# Fitting a nanobody to bacterial S-adenosylmethionine decarboxylase proenzyme

This site on bacterial S-adenosylmethionine decarboxylase proenzyme poses a chemical problem: its helices mix hydrophobic side chains with acidic and other polar groups. A binder has to cover the greasy surface while compensating the polar groups for any water it displaces.

Target sequence: MGKTQKNVGRHIVADLWGCNSEYLDDVSIVQEFMNNAARAANATVLNSVFHTFLPHGVSGAVIIAESHLAIHTWSELCLASIDIYTCGDKADPWKAFNYLKDAFQSKKHTVTELKRGIFEADENFDLQKNYKEQISG

Starting nanobody: QVQLQESGGGLVQPGGSLRLSCAASGFTFSKYQMYWVRQAPEKGLEWVSTIIPKGDITYYKDSVKGRFTVSRDNAKNTLYLQMNSLKPEDAAQYYCATILPGKRGKKYRGQGTQVTVSS

Structure prediction before any mutation:
């Protein structure tokens, strides 16, 4: 009977390439897609803020009870860079990722899941998640 | 001019089924994702489901997953929501909705259709 590694949260970082550029340059659409992605992940949306840049691009974040989602778009590159960080067992960050990939009509992506808040605990500890991969520099 | 018109609401007993329809006009329906949202008297507007333009990928609020099915007929410009195993918690005004691009994207929704689940 020994200690196991656990994590507080799951953090998806992704780049969505080949997205529909009209969507990426429209702050209201980006906001709607991000809020619905959080809902598709079974997260509780608390607040969100989004900003339009000149000549192109949107940045924004959705604060959820389970942590956050964030996005920055380069409409001239058809690119959205996203972060999806969830804590606990209720929300599934991969559902938010898949929602955004489909909503923005992404043709190609890169995606990595990072385990966050890694610590060692007894086997009886109520929250247990395996660390799939070490973060390396 | 964008128009969305819902129909198919009504009164059912718990465990019953209803099929909602939404007729769309004034935009290229097949190009845009569509939503179902609902509003109960004591609650704000609640997202229920999203369907992508081709109709082959769908997303649901967890509490309705497995009971509700969203679909679309792009040839008829019609969105559907099949609701099975209805619970008192599902009683609400149901709206179909979309957001269309422009200088600033605009949200559109219909007048809604009432779903009542009597106990």
């Amino acid at each position: 009977m020994g200690k196991t590694q656990k994590n507080v949260g799951r953090h998806i970082v992704a780049d969505l390439w080949g997205c529909n550029s009209e969507y990426l340059d429209d702050v209201s659409i980006v906001q709607e897609f991000m809020n619905n992605a959080a809902r598709a992940a079974n997260a509780t949306v608390l607040n969100s803020v989004f900003h339009t840049f000149l000549p192109h691009g949107v940045s924004g974040a959705v604060i959820i009870a389970e942590s956050h989602l964030a996005i920055h778009t380069w409409s001239e590159l058809c690119l959205a860079s996203i972060d999806i960080y969830t804590c606990g067992d209720k929300a599934d960050p991969w559902k938010a990722f898949n929602y955004l990939k489909d909503a923005f009509q992404s043709k190609k992506h890169t995606v990595t899941e990072l385990k966050r808040g890694i610590f060692e605990a007894d086997e009886n500890f109520d929250l247990q998640k395996n660390y799939k991969e070490q973060i390396s520099g | 001019q964008v128009q969305l018109q819902e129909s198919g609401g009504g009164l059912v007993q718990p465990g019953g089924s209803l099929r909602l329809s939404c007729a769309a006009s004034g935009f290229t329906f097949s190009k845009y994702q569509m939503y179902w949202v609902r509003q109960a008297p004591e609650k704000g507007l609640e997202w229920v489901s999203t369907i992508i333009p081709k109709g082959d990928i769908t997303y649901y609020k967890d509490s309705v997953k497995g009971r509700f099915t969203v679909s679309r007929d792009n040839a008829k410009n019609t969105l559907y929501l099949q609701m099975n195993s209805l619970k008192p918690e599902d009683a609400a005004q149901y709206y179909c909705a979309t957001i269309l691009p422009g200088k600033r994207g605009k949200k559109y929704r219909g007048q809604g259709t009432q779903v009542t689940v009597s106990s």

All structures and outcomes here come from computed predictions, not measurements. Numbering is sequential along each chain and follows no antibody scheme. Each candidate carries substitutions in the nanobody and is compared with the reference, the best design so far.

## The CDR loops

Problem: What do R104Y and K107A, both in CDR3, do to the starting design?

Solution: The predicted effect is strongly negative. In the reference, R104 grazes target D26, V27 and S28, while K107 forms a salt bridge with target E32. The candidate has no reliable placement. Losing the bridge is a plausible cause, but the new tyrosine may contribute.

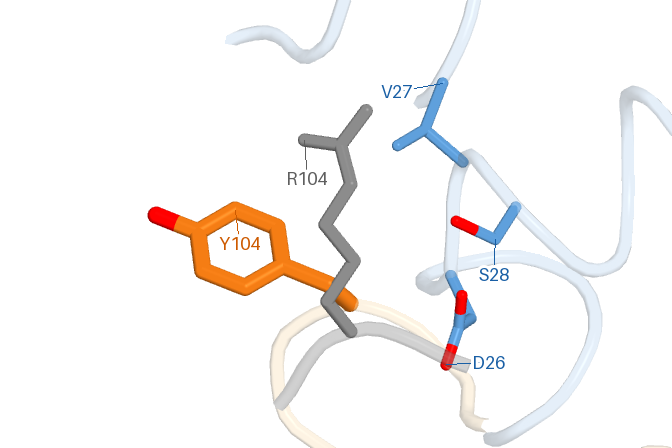
R104Y near target D26, V27 and S28, with the old side chain gray, the new one orange and target residues blue. Only one of the repeated predictions is pictured each time, with dashes for its possible hydrogen bonds; the text counts only contacts that most of the models share.

Problem: How does Y32H in CDR1 fare with I99P in CDR3?

Solution: The pair outperforms the reference in silico and is carried forward. H32 hydrogen-bonds to target Y23, which tyrosine only brushed. P99 keeps contact with target I29 and trades S28 and E32 for F33. The binder's K31 backbone gains a hydrogen bond to target Q105, while binder I57 and G105 lose their respective contacts with target D102 and D26. Neither substitution can be credited alone.

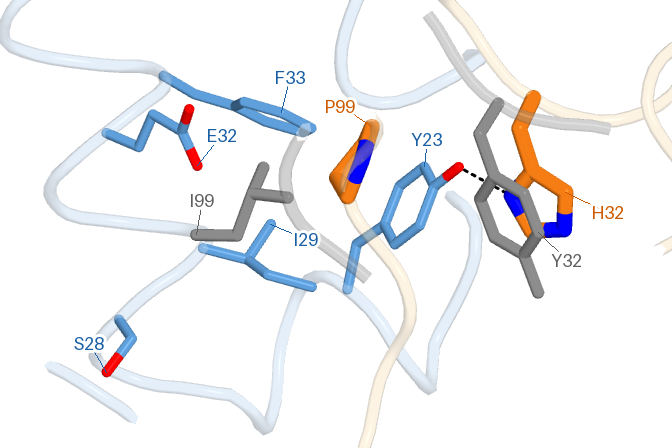
I99P and Y32H with target Y23, S28, I29, E32 and F33.

Problem: What follows from I52M in CDR2?

Solution: It is computed to be favorable and joins the reference. Isoleucine lies against target D102, whereas methionine also reaches A103, and binder I57 regains contact with D102. A longer, unbranched chain probably follows this helix surface more closely.

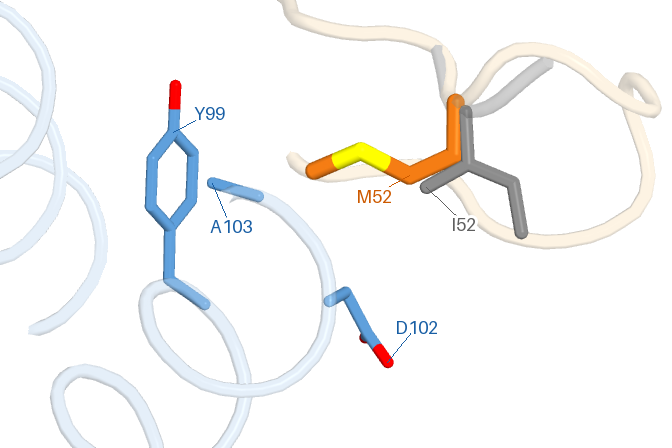
I52M beside target Y99, D102 and A103.

Problem: What happens with Y35K in CDR1 and K107I in CDR3?

Solution: They are predicted to destabilize the complex greatly. Y35 rests against target E32 and hydrogen-bonds to it, while K107 only skims E32 in this reference. Although lysine at 35 could in principle pair with that acid, no dependable pose emerges, leaving the cause unresolved.

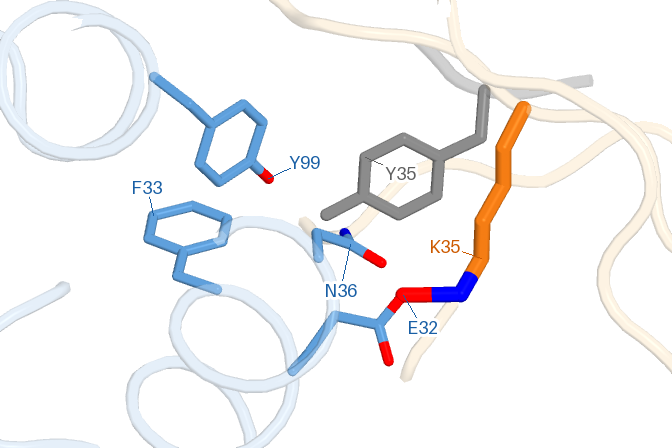
Y35K among target E32, F33, N36 and Y99.

Problem: How do K31L in CDR1 and Y59N in CDR2 affect the design?

Solution: The candidate underperforms badly in silico and cannot be placed with confidence. K31 makes only glancing contact with target Y23 and Q105. Y59, however, lies against target A40 and Y99 and hydrogen-bonds to D102 and the backbone of N98 and Y99. Asparagine is probably too short to span these partners.

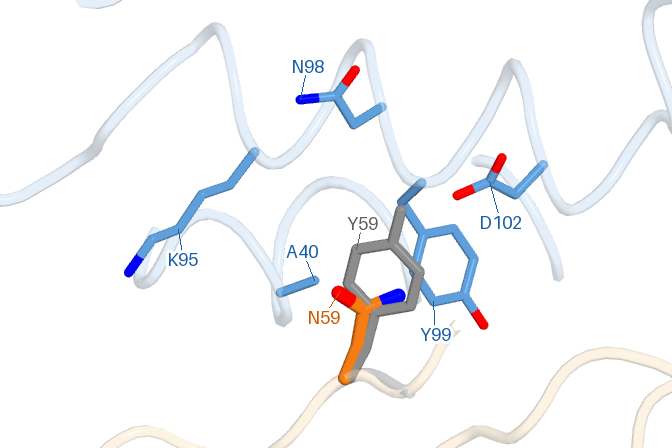
Y59N, laid onto the earlier design's pose, with target A40, N98, Y99 and D102.

Problem: What is the effect of Q33W in CDR1 with M52F in CDR2?

Solution: It is computed to be highly unfavorable. Binder Q33 sits against target F33, and M52 against target D102 and A103. Rigid aromatic rings may crowd these places, although the candidate yields no trustworthy pose to confirm that.

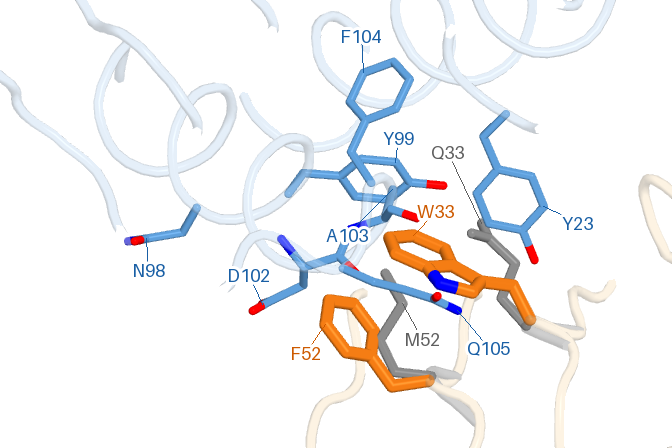
Q33W and M52F, laid onto the earlier design's pose, near target Y23, Y99, D102 and A103.

Problem: What comes of Y35N in CDR1 with P99E in CDR3?

Solution: The predicted effect is about neutral, and the reference stays. N35 gives up tyrosine's hydrogen bond to target E32 and only brushes N36 and Y99. Binder E99 keeps contact with target I29 but swaps F33 for E32, bringing like charges together. The contacts do not explain why this is tolerated.

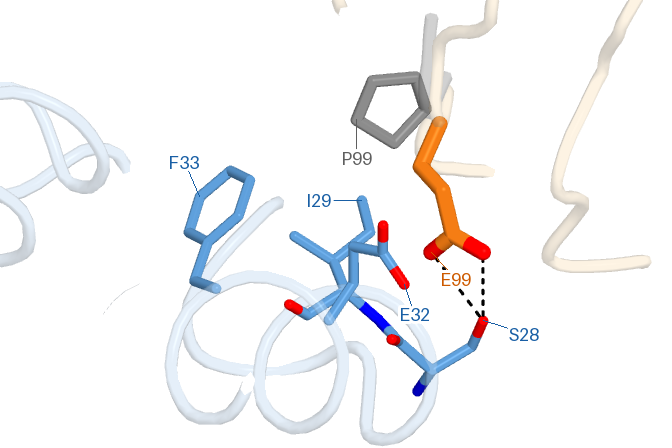
P99E with target S28, I29, E32 and F33.

Problem: How does M52F in CDR2 fare with K107R in CDR3?

Solution: This pair is predicted to destabilize the complex severely, and its placement is uncertain. Arginine preserves the charge of K107, which lightly touches target E32, while phenylalanine replaces the flexible chain against target D102 and A103. Shape is a likelier cause than charge.

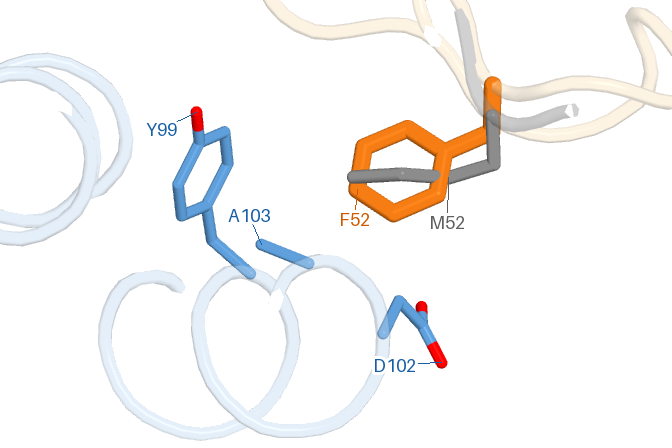
M52F beside target Y99, D102 and A103.

Problem: What do P99I and R104N do in CDR3?

Solution: Their predicted effect is positive, and both enter the reference. The restored isoleucine covers target S28, I29 and E32, where proline covered I29 and F33. N104 makes a backbone hydrogen bond to target S28, which arginine only grazed, and binder G105 regains its backbone bond to target D26. Better seating of CDR3 may outweigh the hydrogen bonds that binder H32 and Y35 lose to target Y23 and E32, respectively.

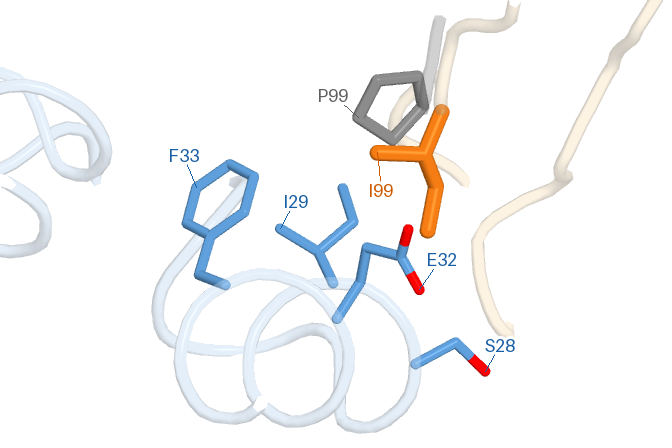
P99I with target S28, I29, E32 and F33.

## The CDR2 strand and the CDR3 tip

Problem: What does Y59M do in CDR2?

Solution: It is computed to be very unfavorable, with no reliable pose. Y59 contacts target A40, N98, Y99 and D102, hydrogen-bonding to all but A40. Methionine offers neither ring nor hydroxyl, suggesting that hydrophobicity alone is insufficient here.

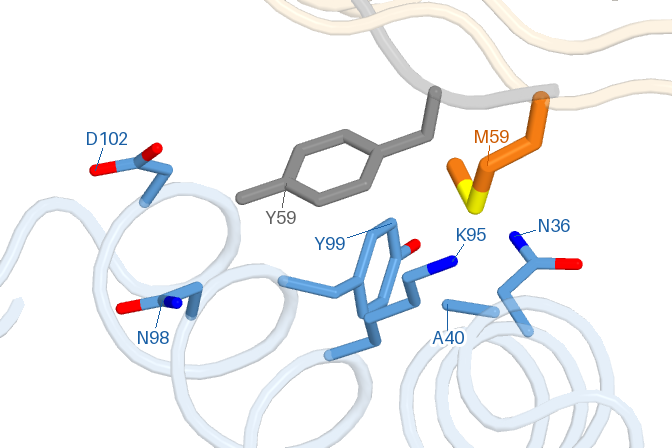
Y59M among target A40, N98, Y99 and D102.

Problem: What follows from P101H in CDR3?

Solution: The candidate underperforms in silico by a wide margin. Proline nestles against target E22, Y23 and I29, but histidine retains only I29. Binder Q33 gains a hydrogen bond to target Y99, while framework W47 loses target N36. Proline's compact ring probably both fills this patch and shapes the loop.

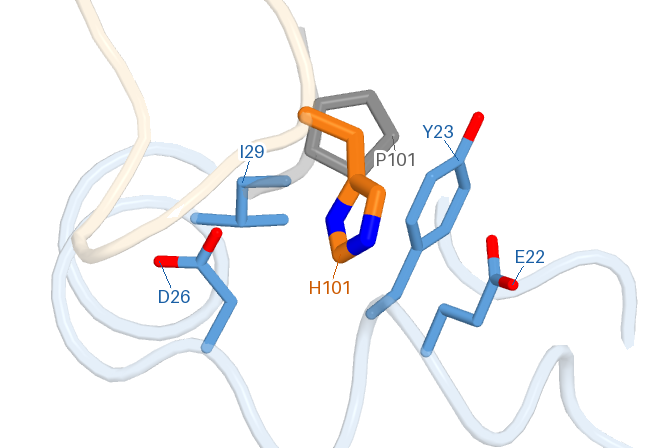
P101H near target E22, Y23, D26 and I29.

## CDR1 and the contacts along the helices

Problem: How do K31Q and Y35A, both in CDR1, affect the design?

Solution: A large negative effect is predicted. Q31 skims target Y23 and Q105 just as lysine does, while A35 loses tyrosine's light contacts with target E32, F33, N36 and Y99. The hydrogen bond to target Y99 passes from binder T50 to Q33, and binder W47 and I99 lose target N36 and S28, respectively. The interface may shift around the missing ring, but the earlier tolerance of Y35N with P99E makes that explanation uncertain.

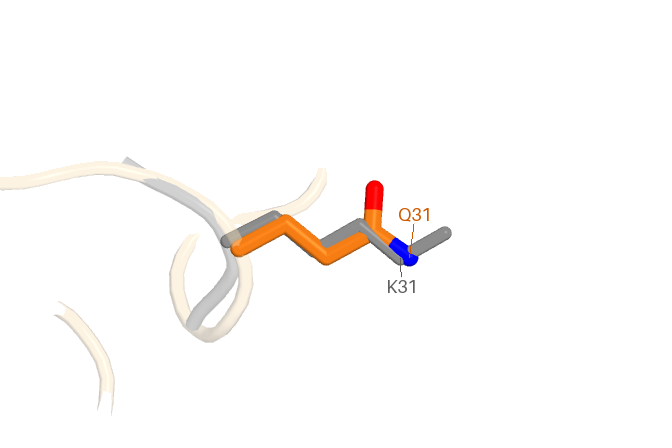
K31Q, with no target residue close enough to be drawn.

Problem: What do M52F in CDR2 and K107R in CDR3 do to the current reference?

Solution: They are again computed to be strongly unfavorable, without a credible pose. M52 still lies against target D102 and A103, and K107 now forms a salt bridge with target E32. Either contact could be disturbed by a bulkier side chain.

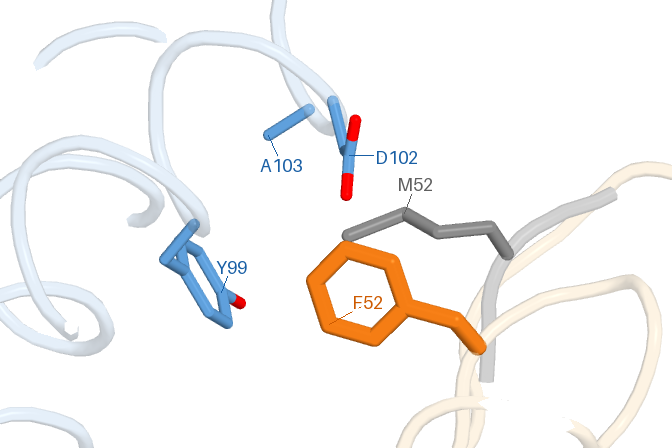
M52F with target Y99, D102 and A103.

Problem: What is the effect of T50L in CDR2?

Solution: It is predicted to destabilize the complex markedly. Leucine keeps contact with target Y99 and adds N36, but cannot make threonine's hydrogen bond to Y99. Binder Q33 gains hydrogen bonds to both residues, yet binder W47 loses target N36 and A40, and I57 loses target D102. Extra bulk and the missing hydroxyl probably unsettle the neighboring fit.

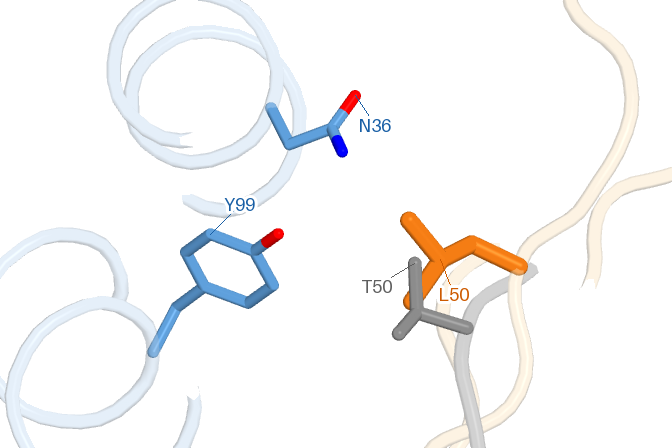
T50L beside target N36 and Y99.

Problem: How does Y59F in CDR2 fare with P101A in CDR3?

Solution: In silico, the pair underperforms heavily and has no dependable placement. Phenylalanine lacks the hydroxyl available for hydrogen bonding around target N98, Y99 and D102. Alanine offers less surface than proline to target E22, Y23 and I29. Either loss, or both, could be responsible.

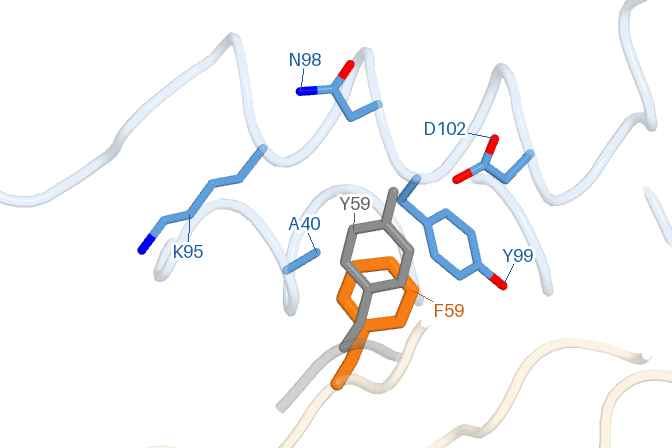
Y59F among target A40, N98, Y99 and D102.

Problem: What happens with I99L and G102L in CDR3?

Solution: The predicted effect is negative. L99 keeps target E32 but exchanges S28 and I29 for F33. L102 loses glycine's backbone hydrogen bond to target D26 and finds no lasting contact, although binder H32 regains its bond to target Y23. Glycine may permit a loop shape that leucine resists.

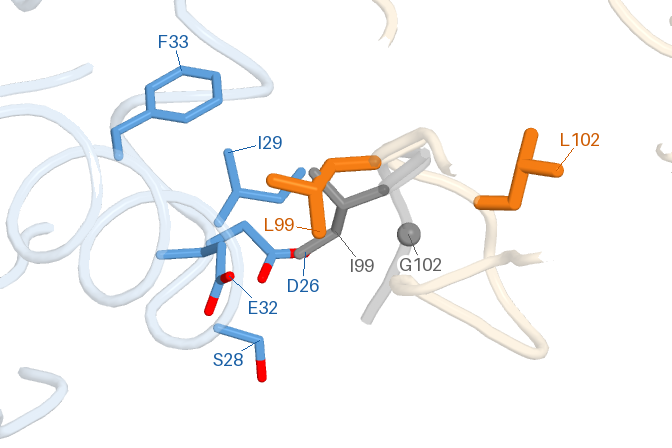
I99L and G102L with target D26, S28, I29, E32 and F33.

## The whole interface

The best design carries Y32H, I52M and R104N, with position 99 back to isoleucine. It far outperforms the start in silico, and its interface is predicted with confidence.

Final nanobody: QVQLQESGGGLVQPGGSLRLSCAASGFTFSKHQMYWVRQAPEKGLEWVSTIMPKGDITYYKDSVKGRFTVSRDNAKNTLYLQMNSLKPEDAAQYYCATILPGKNGKKYRGQGTQVTVSS

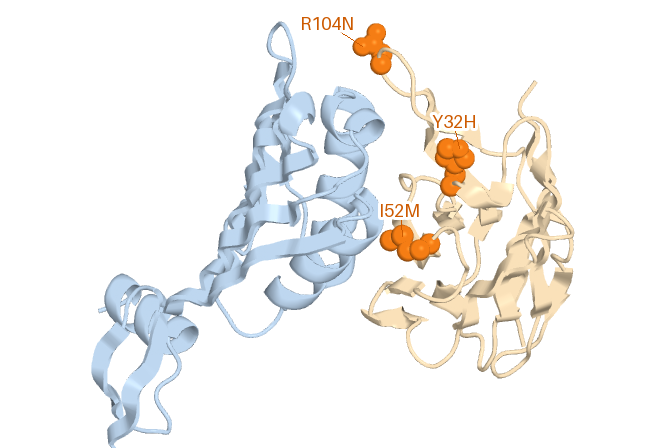
The final complex, with the target pale blue, the binder pale orange and side chains that differ from the start as orange spheres.

Around target N98 to A103, the predictions favor a hydrogen-bonding tyrosine at binder position 59, a small polar threonine at 50 and a flexible methionine at 52. Against target E22, Y23 and I29, they favor proline at 101. Single substitutions support each of these choices.

Less direct evidence favors glycine at binder position 102, lysine at 107 facing target E32, and CDR3 backbone hydrogen bonds to target D26 and S28. Binder position 99 appears more adaptable, with isoleucine covering target I29 in the best design. Framework W47 and D62 contact the target stretch from N36 to N42, but remain untested.

The predictions argue against stripping hydrogen-bonding groups from binder positions 50 and 59 or replacing P101. With less certainty, because the substitutions come in pairs, they also disfavor aromatic bulk at 33 or 52, lysine or alanine at 35, and replacing K107.